# A helical minibinder against a Mut7-C RNase domain protein

The target is a bacterial protein containing a Mut7-C RNase domain, and the sequence used may be just one domain of it. The site combines nonpolar side chains and exposed backbone with a largely basic rim.

Target sequence: MENDGAKAPVFVVSANLLGLARWLRFLGFSTEIRTDPGKITVFLREHPEAIFLSAGKKQFEHVDTSQSYLLHSNFIEDQLQELNSAFEIFRRMNLLSRCSLCNVPIEPVSKADIKQQVPERVWQSFDQFWRCSRCRRIYWEGGHIERLKEKLRRLGVPVG

Starting binder, 64 residues: QRFSRRQRRATRRAIRFLRRRRRNGRYKVSRTDIVLVFAAVEREFGDDDELINKFGALLAKYYQ

Every structure and binding effect here is a model's prediction, plausible but never measured.

At the start, binder F38 and I52 pack on target L18, while binder N53 hydrogen bonds to the backbone of target L18 and G19. Binder E42, D47 and D49 form salt bridges with the basic rim.

## The C-terminus and helix 2

Round 1 changes A to H at position 60 and Q to W at position 64, and is predicted to weaken binding greatly. Binder A60, in helix 3, only grazes target A15 and T35, while the terminal Q64 makes a backbone hydrogen bond with T35. The variant has no reliable pose, perhaps because the rings crowd this corner.

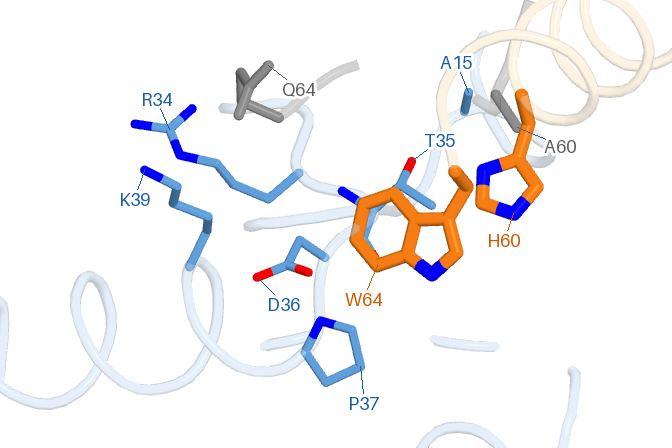
Q to W at 64 and A to H at 60, overlaid on the earlier pose near target A15, T35 and K39, with old side chains gray, new ones orange and target residues blue. These views use one predicted model apiece and draw its polar contacts as dashes; the description keeps to bonds found in a majority of the models.

Round 2, F to L at position 38 with F to W at position 55, is computed to be highly unfavorable. Binder F38, in helix 2, packs on target L18, which F55 in helix 3 barely reaches. No dependable pose emerges. Shrinking one hydrophobic side chain and enlarging the other may spoil the fit around L18.

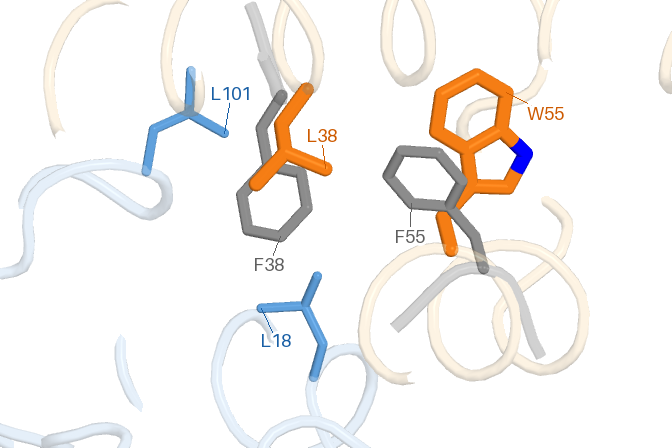
F to L at 38 and F to W at 55, near target L18 and L101.

Round 3 takes R to K at position 31 and Q to A at position 64, and a much weaker binder is expected. Binder R31, in helix 2, starts in a salt bridge with target E32, close to the like charge of R34. Lysine keeps the charge and alanine could keep the backbone bond, so the old contacts do not explain why the pose becomes uncertain.

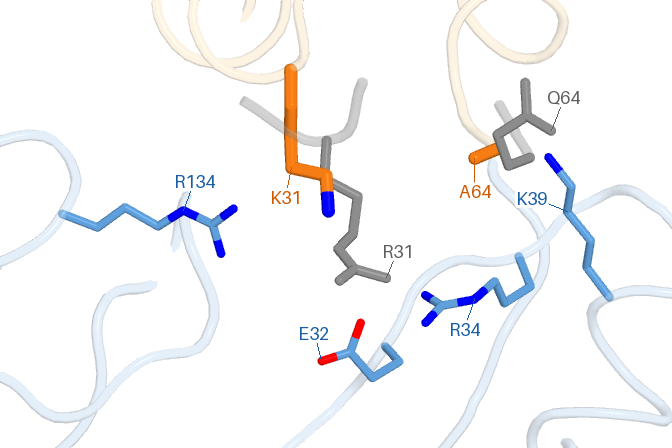
R to K at 31 and Q to A at 64, near target E32, R34 and K39.

Round 4 changes I to K at position 34 and Q to D at position 64. It is predicted to strengthen binding and becomes the running best. Binder position 34 makes no steady contact either way. D64, however, packs against target R34, T35, D36 and K39, hydrogen bonding to the backbone of T35 and D36. A short carboxylate plausibly suits this loop with its basic neighbors. Binder R31 also leaves target E32 and R34 for R134, so the credit is uncertain.

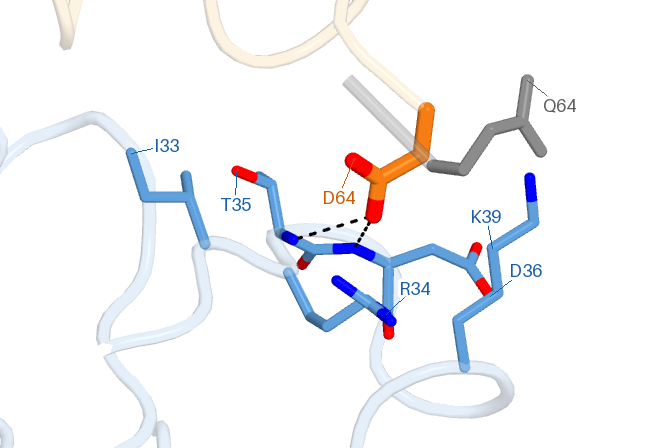
Q to D at 64, beside target R34, T35, D36 and K39.

## Helix 3 and its neighbors

Round 5, N to S at position 53 with Y to L at position 63, is predicted to leave binding about the same, and is not kept. Binder S53 holds the hydrogen bond to the target G19 backbone but loses the bond to L18 and the packing on N16 and L17. Binder L63 gives up tyrosine's contact with target I33. New packing of binder A60 on target T35 may compensate.

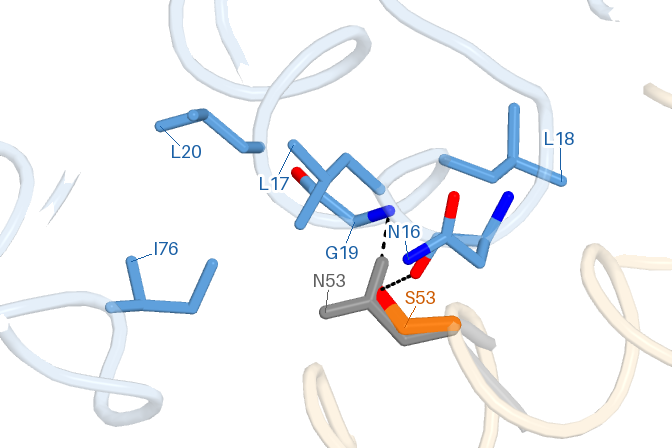
N to S at 53, beside target N16, L17, L18 and G19.

Round 6 pairs I to H at position 52 with Y to L at position 63, and is computed to be neutral, so the running best stands. Binder H52 still packs on target L18 and R22, though no longer on G19, and L63 again lets go of target I33. The ring apparently supplies enough bulk to replace isoleucine.

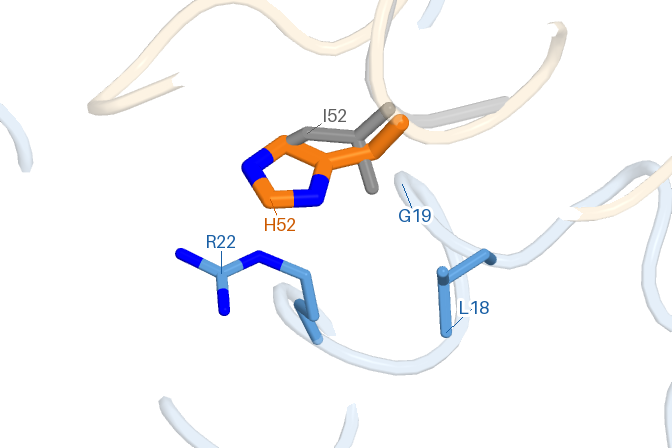
I to H at 52, against target L18, G19 and R22.

Round 7 changes V to T at position 35 and D to S at position 64. Little change in binding is expected, and neither mutation is retained. Binder T35, shaped like valine, packs on the same target residues, L101 and C102. Binder S64 hydrogen bonds to target K39 and, through its backbone, to D36, suggesting that a short polar residue can serve without a charge.

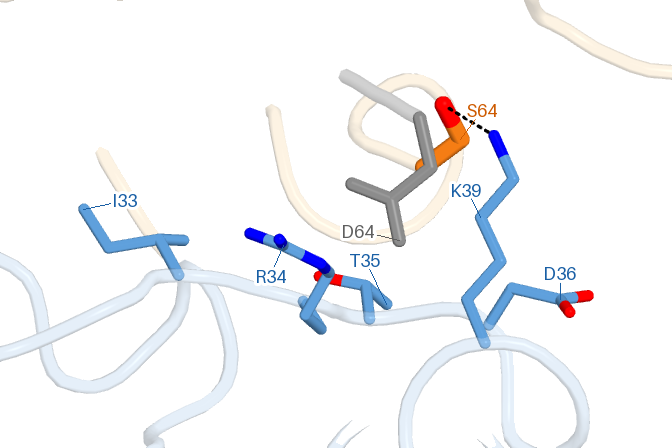
D to S at 64, near target T35, D36 and K39.

Round 8, N to M at position 53 with Y to I at position 63, is predicted to weaken binding sharply. Binder M53 packs only on target L17, and I63 moves from target I33 to A15. Methionine cannot hydrogen bond to the target backbone as asparagine and serine do, a likely cause, though I63 may contribute.

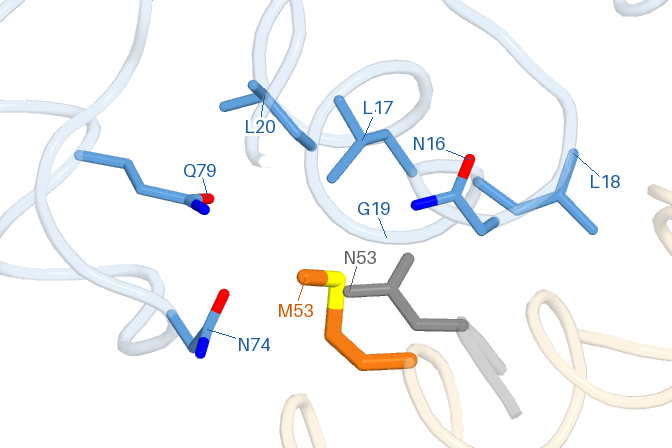
N to M at 53, near target N16, L17, L18 and G19.

Round 9 takes I to S at position 52 and D to E at position 64, and is computed to be very unfavorable. Binder S52 loses the packing on target L18 and scarcely reaches G19 or R22. Binder E64 keeps its charge but loses the loop hydrogen bonds, only brushing target K39. Lost bulk at one position and excess length at the other could both matter.

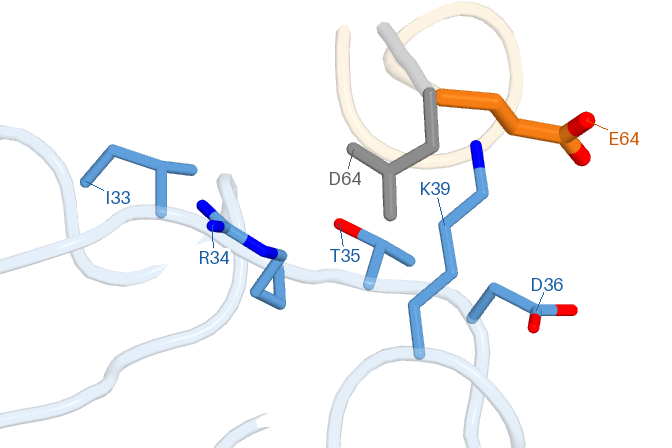
D to E at 64, near target T35, D36 and K39.

## Polar contacts across the site

Round 10 changes R to H at position 31 and N to D at position 53. This variant is expected to be a stronger binder and becomes the running best. Binder R31 presses a positive charge against target R134, whereas the largely neutral H31 hydrogen bonds to it and also packs on C102, probably relieving repulsion. Binder D53 keeps all of asparagine's contacts.

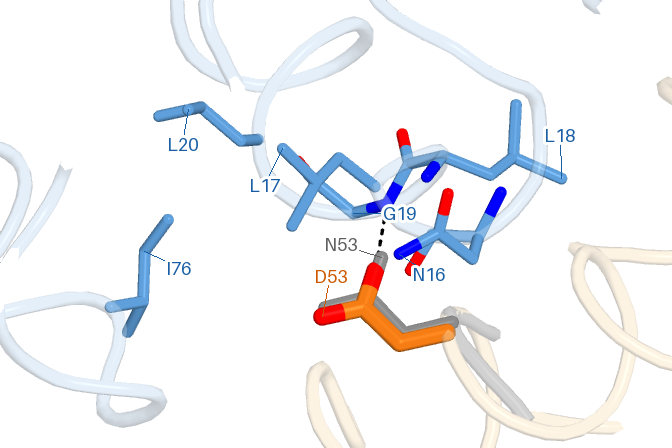
N to D at 53, beside target N16, L17, L18 and G19.

Round 11, T to D at position 32 with D to N at position 53, is computed to make little difference and is set aside. Binder position 32 has no steady contact before or after, and N53 matches D53 contact for contact. This suggests, without isolating it, that H31 drives the previous gain.

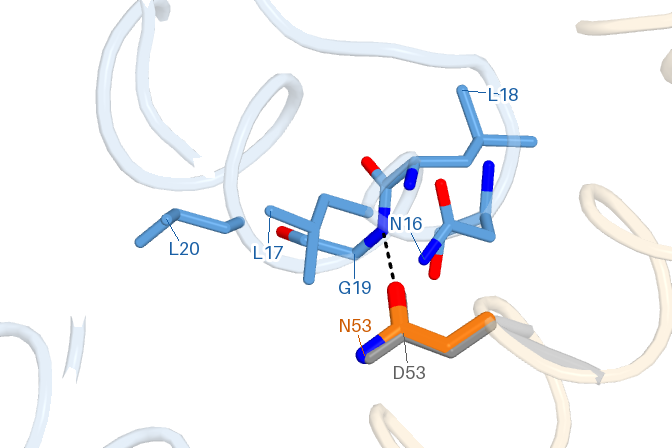
D to N at 53, beside target N16, L17, L18 and G19.

Round 12 changes D to Y at position 47 and A to K at position 60, and a far weaker binder is expected. Binder D47, in the loop before helix 3, hydrogen bonds to target H144 and forms a salt bridge with R147, which tyrosine cannot reproduce. Lysine adds bulk near target A15 and T35. Either could explain why no trustworthy pose results.

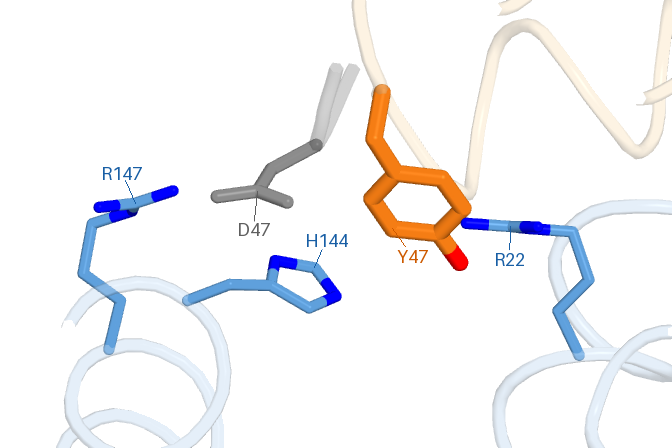
D to Y at 47, overlaid on the earlier pose near target R22, H144 and R147.

## The length of helix 3 and the terminal residue

Round 13, F to Y at position 55 with D to H at position 64, is predicted to weaken binding. Binder Y55 grazes target L18 just as phenylalanine does. Binder H64 loses the hydrogen bonds to target T35 and D36 and hardly meets K39, making it the likelier cause.

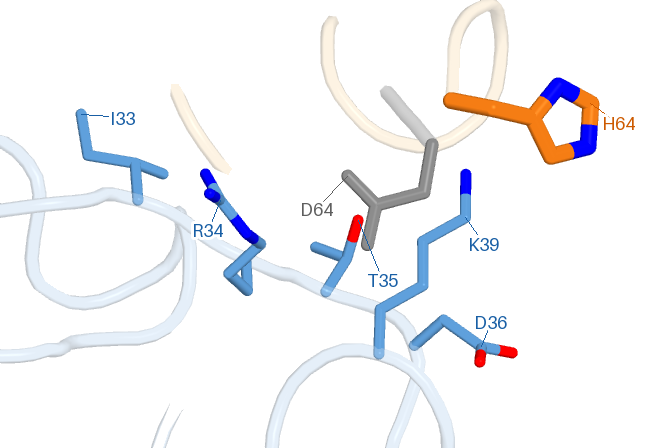
D to H at 64, near target T35, D36 and K39.

Round 14 takes V to A at position 35 and D to G at position 64, and is computed to be unfavorable. Binder A35 still packs on target L101. Binder G64 makes backbone hydrogen bonds with target T35 and D36 but loses K39, so the backbone alone may be insufficient. Binder E42 also loses its salt bridge with target R22, and D53 its packing on target N16 and L17.

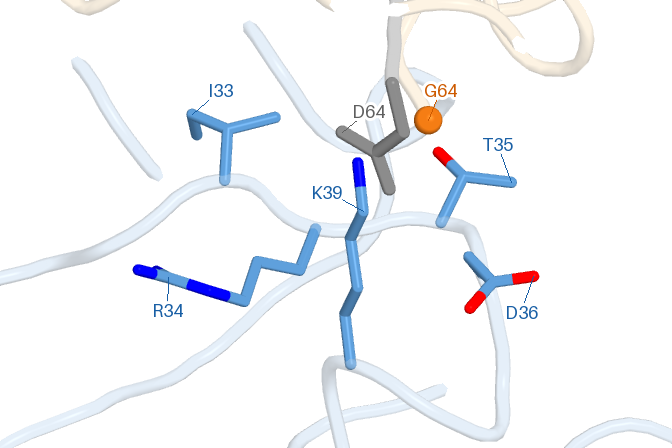
D to G at 64, near target T35, D36 and K39.

Round 15 changes E to Q at position 50 and F to Y at position 55. It is predicted to strengthen binding, and both mutations enter the running best. Binder Q50 packs on target F75, which glutamate barely reaches; a neutral amide probably lies more easily against that ring. Y55 remains marginal to target L18. Elsewhere, binder D64 gains a salt bridge with target K39, and binder E42 trades its bridge with target R22 for packing on H144.

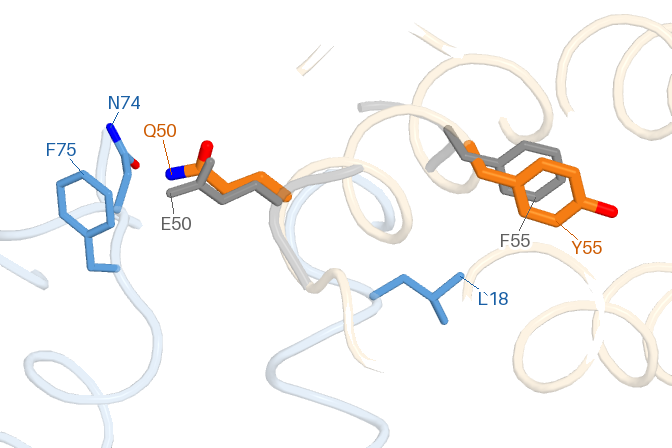
E to Q at 50 and F to Y at 55, near target L18, N74 and F75.

## Behind the interface

Round 16, A to S at position 14 with V to L at position 29, is predicted to weaken binding greatly. Neither binder position, in helix 1 and a loop respectively, steadily touches the target. Binder E42 leaves target H144 and binder D64 loses its salt bridge with target K39, but the contacts hardly explain so large a drop. The binder's own packing may be disturbed.

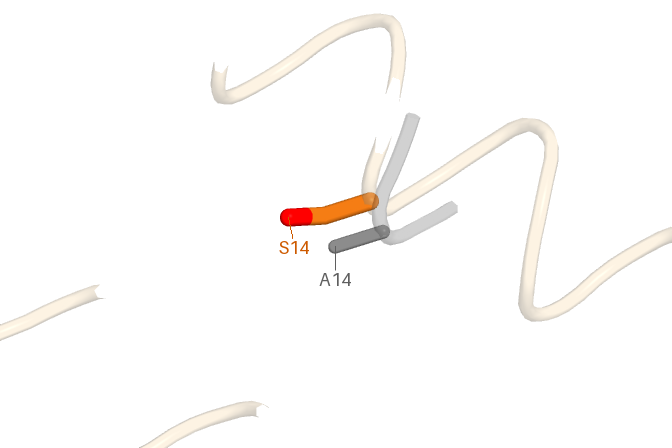
A to S at 14, with no target residue close enough to draw.

Round 17 changes K to R at position 28 and L to R at position 36. Binding is expected to stay much the same, and the running best stands. Neither binder position makes steady contact before or after. Binder D64 swaps its salt bridge with target K39 for packing, and binder Y63 regains target I33.

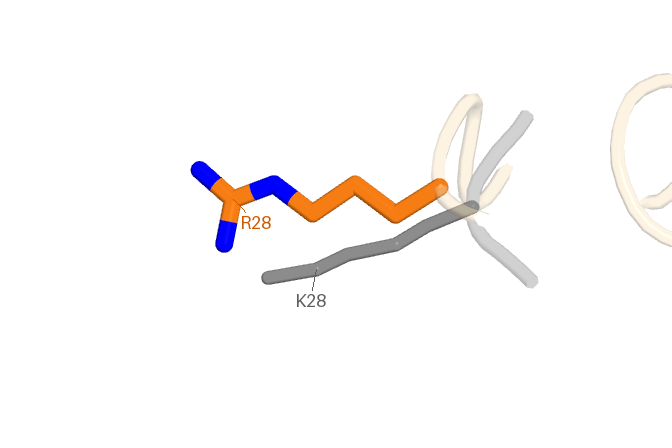
K to R at 28, with no target residue close enough to draw.

## What the target wants

The overall best is the round 15 design, carrying H31, K34, Q50, D53, Y55 and D64. Its modelled interface is confident, and it is expected to be a much stronger binder than the start.

Final sequence: QRFSRRQRRATRRAIRFLRRRRRNGRYKVSHTDKVLVFAAVEREFGDDDQLIDKYGALLAKYYD

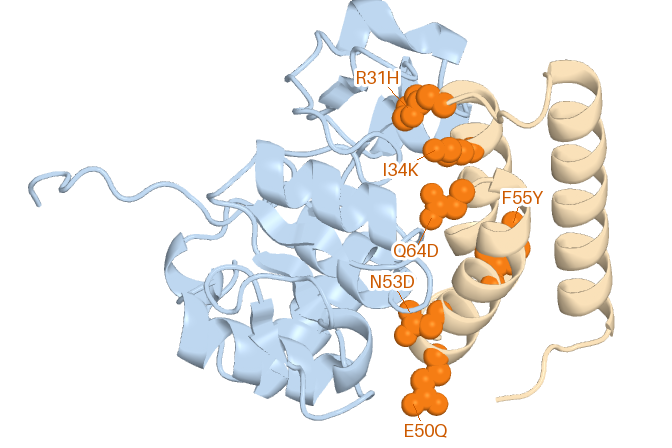
The final complex, with the target pale blue, the binder pale orange and side chains that differ from the start as orange spheres.

Since all mutations come in pairs, individual preferences are inferences. The predictions favor bulk against target L18, from F at binder position 38 and I or H at 52. Position 53 suits a small polar residue, D, N or S, that hydrogen bonds to the target backbone around G19. Position 64 suits a short polar residue, D or S, that engages both the target's D36 loop and K39.

On the rim, the favored designs keep binder E42, D47 and D49 paired with target R137, R147 and K151 respectively, though 42 and 49 are never varied. Largely neutral side chains appear to suit binder position 31, facing target R134, and position 50, facing target F75.

The predictions argue against methionine at binder position 53, serine at 52, tyrosine at 47, large residues at 60, and long, bulky or nonpolar ones or glycine at 64. They also caution against treating the binder's noncontact positions as free to change.